# Changing a nanobody against a DUF930 protein

The target, a DUF930 domain-containing protein from Rhizobiaceae: MIRPSRMLSAKVLSDPRSRKARKELALLSPPDQVEQLCGLEAMAQVGMWSETFRPDRIVAYAMADPQTNGNSFLAKGAALHSGRAWYALEFKCDLTEDRKKVVSFEFRVGEAIPREDWAEHNLPDEDTSVAPD

The starting nanobody: QVQLVESGGGLVQAGGSLRLSCAASGYPLLLYTVGWFRQAPGKEREGVAAMNGFLGNPLYADSVKGRFTISRDKGKNTVYLQMDSLKPEDTATYYCAAIRPLSRSGTYDHWGQGTQVTVSS

Computed backbone of the complex, before any changes:
Amino acid sequence: MIRPSRMLSAKVLSDPRSRKARKELALLSPPDQVEQLCGLEAMAQVGMWSETFRPDRIVAYAMADPQTNGNSFLAKGAALHSGRAWYALEFKCDLTEDRKKVVSFEFRVGEAIPREDWAEHNLPDEDTSVAPD
Amino acid sequence: QVQLVESGGGLVQAGGSLRLSCAASGYPLLLYTVGWFRQAPGKEREGVAAMNGFLGNPLYADSVKGRFTISRDKGKNTVYLQMDSLKPEDTATYYCAAIRPLSRSGTYDHWGQGTQVTVSS
Repeated sequence: MIRPSRMLSAKVLSDPRSRKARKELALLSPPDQVEQLCGLEAMAQVGMWSETFRPDRIVAYAMADPQTNGNSFLAKGAALHSGRAWYALEFKCDLTEDRKKVVSFEFRVGEAIPREDWAEHNLPDEDTSVAPD
Repeated sequence: QVQLVESGGGLVQAGGSLRLSCAASGYPLLLYTVGWFRQAPGKEREGVAAMNGFLGNPLYADSVKGRFTISRDKGKNTVYLQMDSLKPEDTATYYCAAIRPLSRSGTYDHWGQGTQVTVSS
């Protein structure tokens, strides 16, 4: 597990130009606030960590249901879309009590999920995604 | 909810340029990944370019890399597709679509109605 020392979503969301985004996030239910903010952090951290991964989507429920406990989100069986493939992803995300900021984050990018397994995990095929040809 | 409207399509000669716009209302595109897709008659829809709204990182299909540029204007809540060095095979209806970066289906679920691009030889 990689455990970055800096949270990336907080910096983007604190920008004055992000005021509408902060308001829209605050209107979500508490579970959705946790999911969406953790998803933004996960995208940012994977994208910053690697030049190889250019992530555009995450499915948190692909290979196992995530565990939400208060303001903690644990996804052991997530899938990350990058390029033309889905990759195994595990991440843990903890928010502040008010759910406005990520306070800790850790993740692991695993192997490419074999294409023959995508349907079993309800992972969409290339027809709705941008892929390098 | 998010509503997406494409504009900027038209007829252009090969080698020409067009700039498509995808204007959103309802939700800030900062919270979405936005993709451009195209579909020619008799062909399957294909992805052209995408941008993670939070980081602004662009992705391109190999067939358009170096010719097309995706960009955004946060103030206008708009994503653009600059299309240069257009070829007849770029003729298609172009759609913008959006998805939250973390979703349950992984499938783009907010779509515009499309704008026609026709490239004559």

Numbering is sequential along each chain, not by an antibody scheme. The site spans target helices bearing V12, A21, E35 and L40, a strand from D56 to V59, and nearby loops. The binder's CDR1 and CDR2 meet the helices, while CDR3 pairs with the strand. Every structure and binding effect here is computed, not measured.

## S105G and Y108F

What do S105G and Y108F do to the starting design? The modelled interaction gets weaker. Both CDR3 positions keep similar contacts: 105 grazes target V59, and 108 rests against target R57. Binder F54 loses target L13, but other contacts form, leaving the cause unclear.

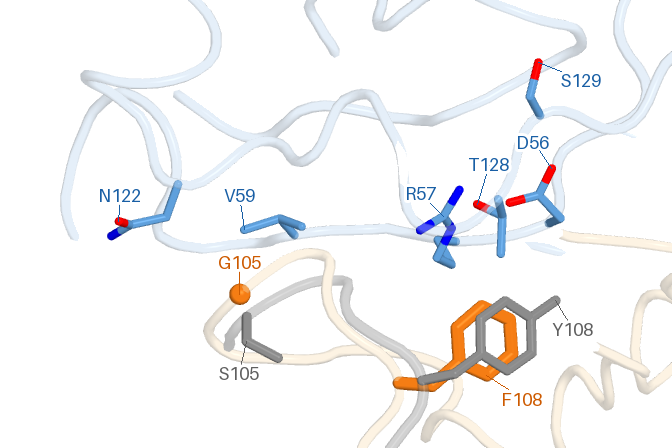
Y108F and S105G near target R57 and V59, with old side chains gray, new ones orange and target residues blue. The close-ups each come from a single predicted structure, whose polar contacts are dashed; only those that persist from model to model count as bonds in the text.

## L31F and P101R

How does the starting design respond to L31F and P101R? The predicted loss is large, and the binder cannot be placed reliably. L31 lay against target A21 and L25, and P101 against target M43. A bulkier ring or a charge may fit these nonpolar surfaces poorly.

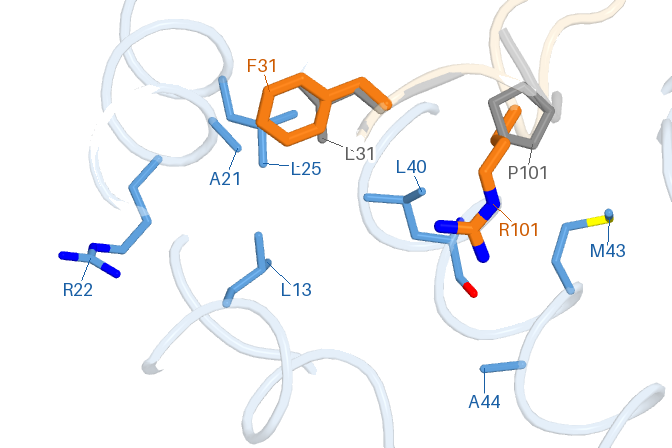
L31F and P101R, overlaid on the earlier pose, near target A21, L25 and M43.

## N57T and T107E

What follows from N57T and T107E? They are expected to enhance affinity, and this variant becomes the current lead. In CDR2, T57 reaches target R54, where asparagine had no lasting contact. In CDR3, E107 settles against target P124, which threonine only brushed. Either closer fit could contribute.

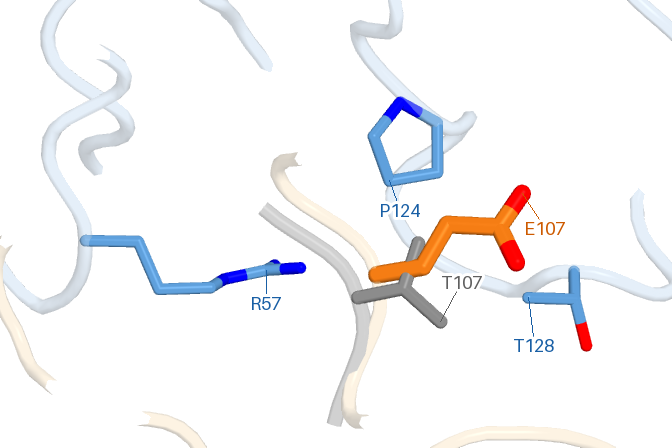
T107E beside target R57, P124 and T128.

## S103R and R104P

How does the current lead fare with S103R and R104P? The modelled interaction gets much weaker. Position 103 loses its backbone hydrogen bonds to target I58 and A60, and 104 its bond to target Y61. Binder L102 also releases target Q36. Proline restricts the backbone and may disturb the loop's pairing with the strand.

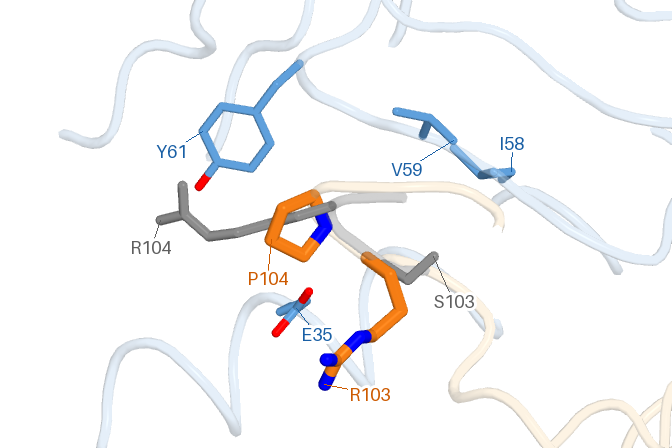
S103R and R104P near target I58, V59 and Y61.

## Y27N and R104L

What comes of Y27N with R104L? Predicted affinity falls sharply, and no dependable pose emerges. Y27 lay against target E24, while R104 leaned on and hydrogen-bonded to target Y61. Asparagine offers less surface and leucine has no polar tip, so either could be responsible.

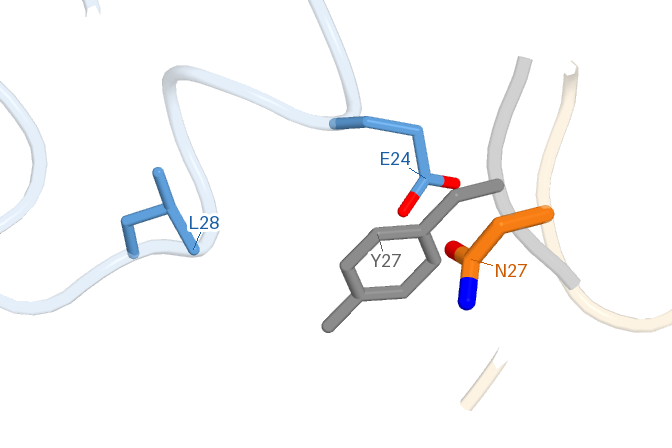
Y27N, overlaid on the earlier pose, near target E24 and L28.

## L102F and G106Y

What is the effect of L102F and G106Y? A large predicted loss. F102 reaches target F73 and F91 but drops the backbone bond to target Q36. Y106 meets target V59, N122 and P124 but loses glycine's backbone bond to target R57. The added surface apparently does not repay the disturbed loop geometry.

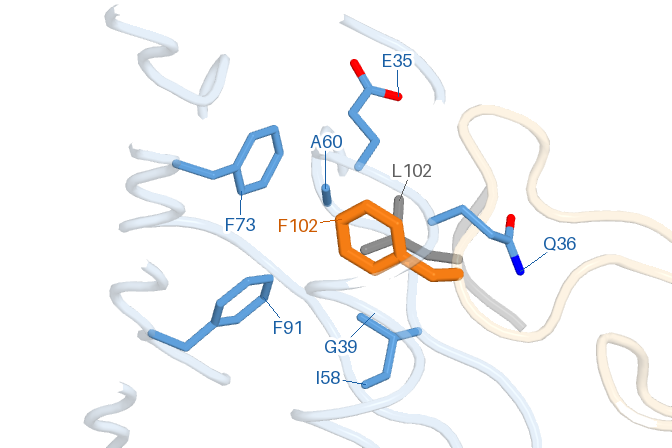
L102F among target Q36, G39, I58, F73 and F91.

## P58T and P101L

What happens with P58T and P101L? The modelled interaction gets stronger, and both join the current lead. T58 only skims target R54. L101 keeps proline's contact with target M43 and backbone bond to target I58. Elsewhere, binder L31 reaches target L40, binder N52 bonds to target P55's backbone, and binder R100 forms a salt bridge with target E24. Removing the prolines may let the loops settle better.

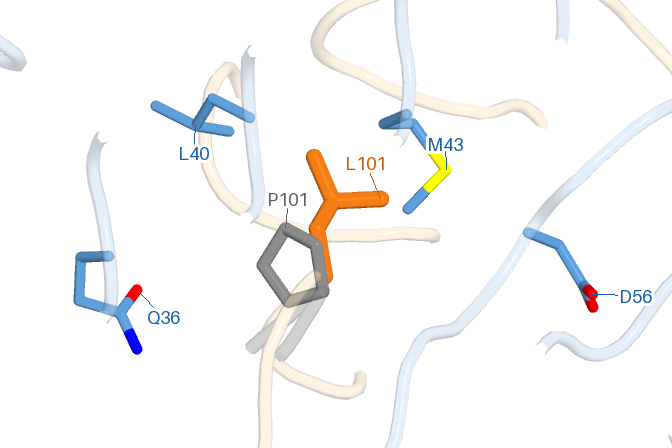
P101L near target L40, M43 and D56.

## L102N and R104Y

Where do L102N and R104Y leave the design? Predicted affinity is essentially unchanged, and neither is kept. N102 gives up target I58 but keeps the backbone bond to target Q36 and bonds to target E35's backbone. Y104 still lies against target Y61, without arginine's hydrogen bond there or its salt bridges to target D32 and E35. Those bridges seem dispensable in this pairing.

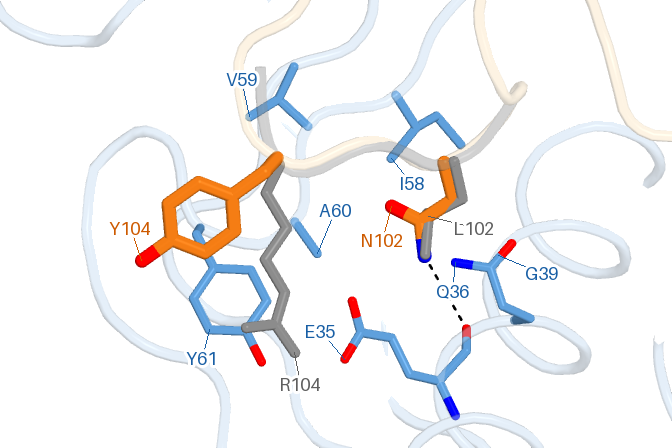
L102N and R104Y near target E35, Q36 and Y61.

## E107G and Y108A

What do E107G and Y108A bring? A predicted gain, making this variant the current lead. G107 retains only a light touch on target P124, and position 108 goes from grazing target R57 to grazing target T128. Meanwhile, binder framework residues F37 and D62 engage target V130 and D133, respectively. Smaller side chains may make room for the target's tail.

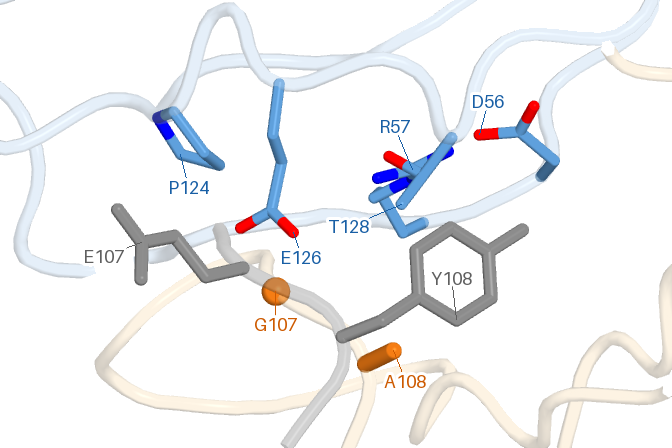
Y108A and E107G near target R57, P124 and T128.

## L59T and S103R

How do L59T and S103R compare with the current lead? The modelled interaction holds about level, and they are set aside. Position 59 trades target R54 for V130. R103 keeps the backbone bond to target I58 and adds contact with target V59, while binder R104 loses target E35 and Y61. Arginine can evidently fit at 103, which suggests proline was the main trouble in the S103R and R104P variant.

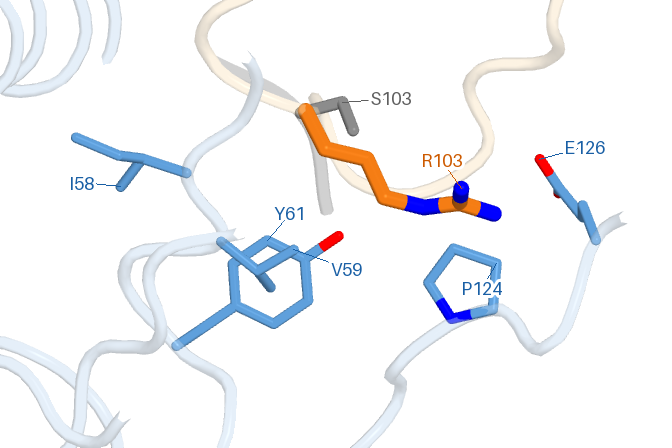
S103R beside target I58, V59 and Y61.

## F54S and R104L

What results from F54S and R104L? They are expected to reduce affinity greatly, and the binder's placement becomes uncertain. F54 sat among target S9, V12, L13 and L40, a mostly nonpolar patch that serine is probably too small to fill. Leucine at 104 also cannot form arginine's salt bridges, so the causes are entangled.

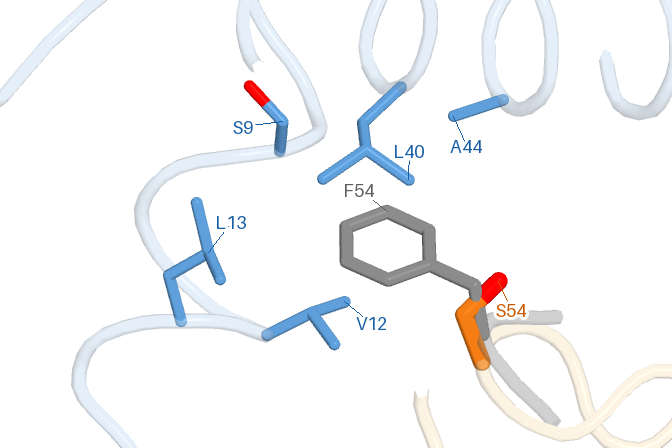
F54S, overlaid on the earlier pose, near target V12, L13 and L40.

## P28V and L30I

How do P28V and L30I affect CDR1's binding? The modelled interaction gets weaker. V28 loses target E24, I30 loses target V12, and neighbouring binder L31 slips off target L25 and L40. Both new side chains branch close to the backbone, which may spoil the loop's fit.

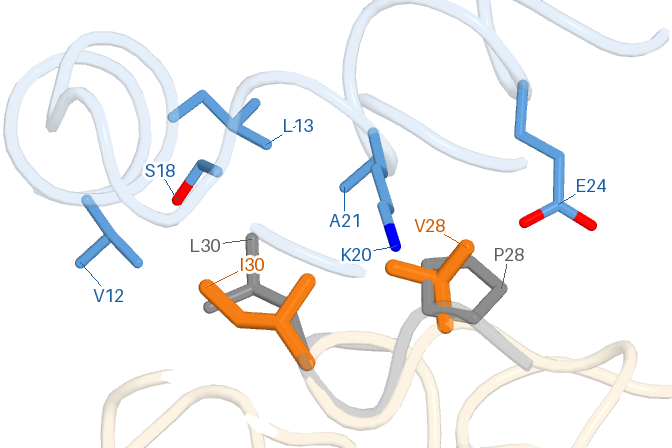
L30I and P28V near target V12, A21 and E24.

## A50G and F54Y

What does pairing A50G with F54Y do? It is expected to reduce affinity. Without its methyl group, position 50 only brushes target V130. Y54 hydrogen-bonds to target L40's backbone and reaches target M43 and A44, but leaves target S9 and L13. The hydroxyl may draw the ring out of its original seat.

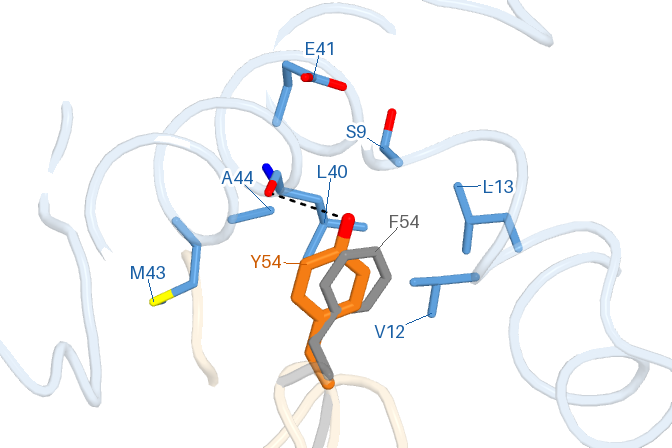
F54Y among target L13, L40, M43 and A44.

## L101P and G107T

What if L101P and G107T restore two starting residues? A large predicted loss follows, and the pose moves. P101 keeps the backbone bond to target I58 but trades target M43 for G39 and L40. T107 makes only glancing contacts, and binder D62 loses target P132 and its bond to target D133. Stiffer or bulkier residues may reposition the whole binder.

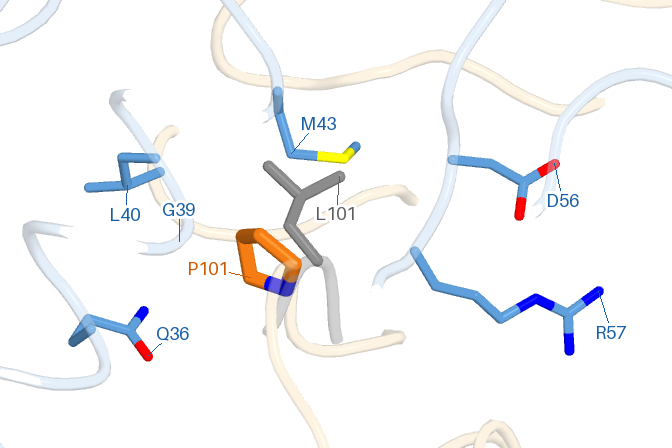
L101P near target G39, L40 and M43.

## L31Y and F54K

How does the design take L31Y and F54K? The modelled interaction weakens greatly, with no trustworthy placement. L31 and F54 shared target L40 and covered the nonpolar surface around it. A larger polar ring and a charged chain both seem ill suited there, though neither is tested alone.

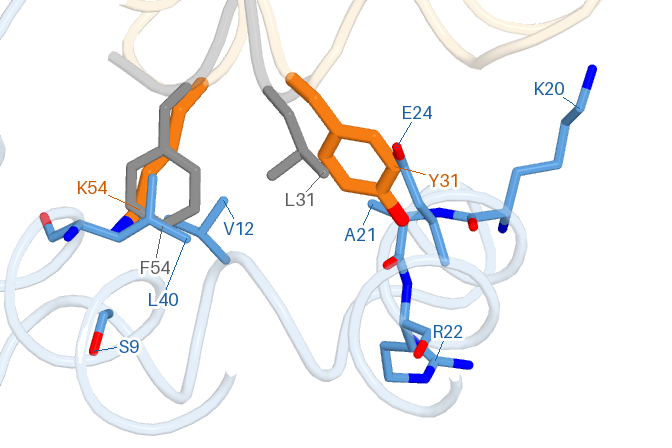
L31Y and F54K, overlaid on the earlier pose, near target V12, A21 and L40.

## L102F and A108Y

What is the result of L102F and A108Y? Predicted affinity drops. F102 again reaches target F73 and F91, this time keeping its bond to target Q36. Y108 returns to target R57, while binder F37 and A50 lose target V130. This fits the idea that bulk at 108 displaces the tail, although F102 may share the cost.

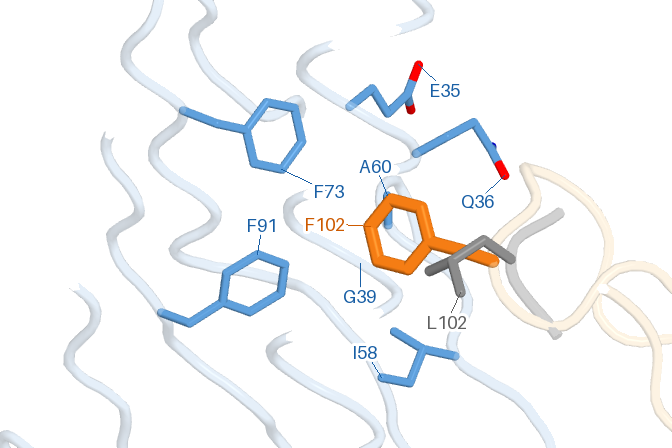
L102F among target Q36, I58, F73 and F91.

## The resulting design

The best design overall carries N57T, P58T, P101L, T107G and Y108A. Its predicted binding is far stronger than the start's, and its interface is modelled with confidence.

Its sequence: QVQLVESGGGLVQAGGSLRLSCAASGYPLLLYTVGWFRQAPGKEREGVAAMNGFLGTTLYADSVKGRFTISRDKGKNTVYLQMDSLKPEDTATYYCAAIRLLSRSGGADHWGQGTQVTVSS

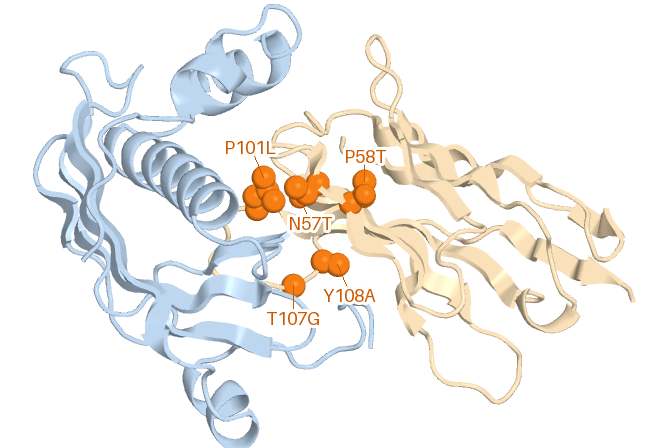
The final complex, with the target pale blue, the binder pale orange and side chains that differ from the start as orange spheres.

## What this target wants

Because changes came in pairs, individual preferences are inferences. The predictions favor nonpolar cover for the target's helices: binder P28, L30 and L31 around target A21, binder F54 against target V12, L13 and L40, and binder L101 against target M43.

They also favor a CDR3 whose backbone bonds to the target, from binder 101 and 103 to target I58, from 102 to target Q36, and from G106 to target R57. Leucine suits binder 102, and arginine suits 104 beside target D32, E35 and Y61, although asparagine and tyrosine together are tolerated. Small residues at binder 107 and 108 appear to let the framework meet the target's tail.

In the binder, the predictions argue against aromatic rings at 31, 102 and 106, polar replacements for F54, arginine or a return to proline at 101, and proline or leucine at 104.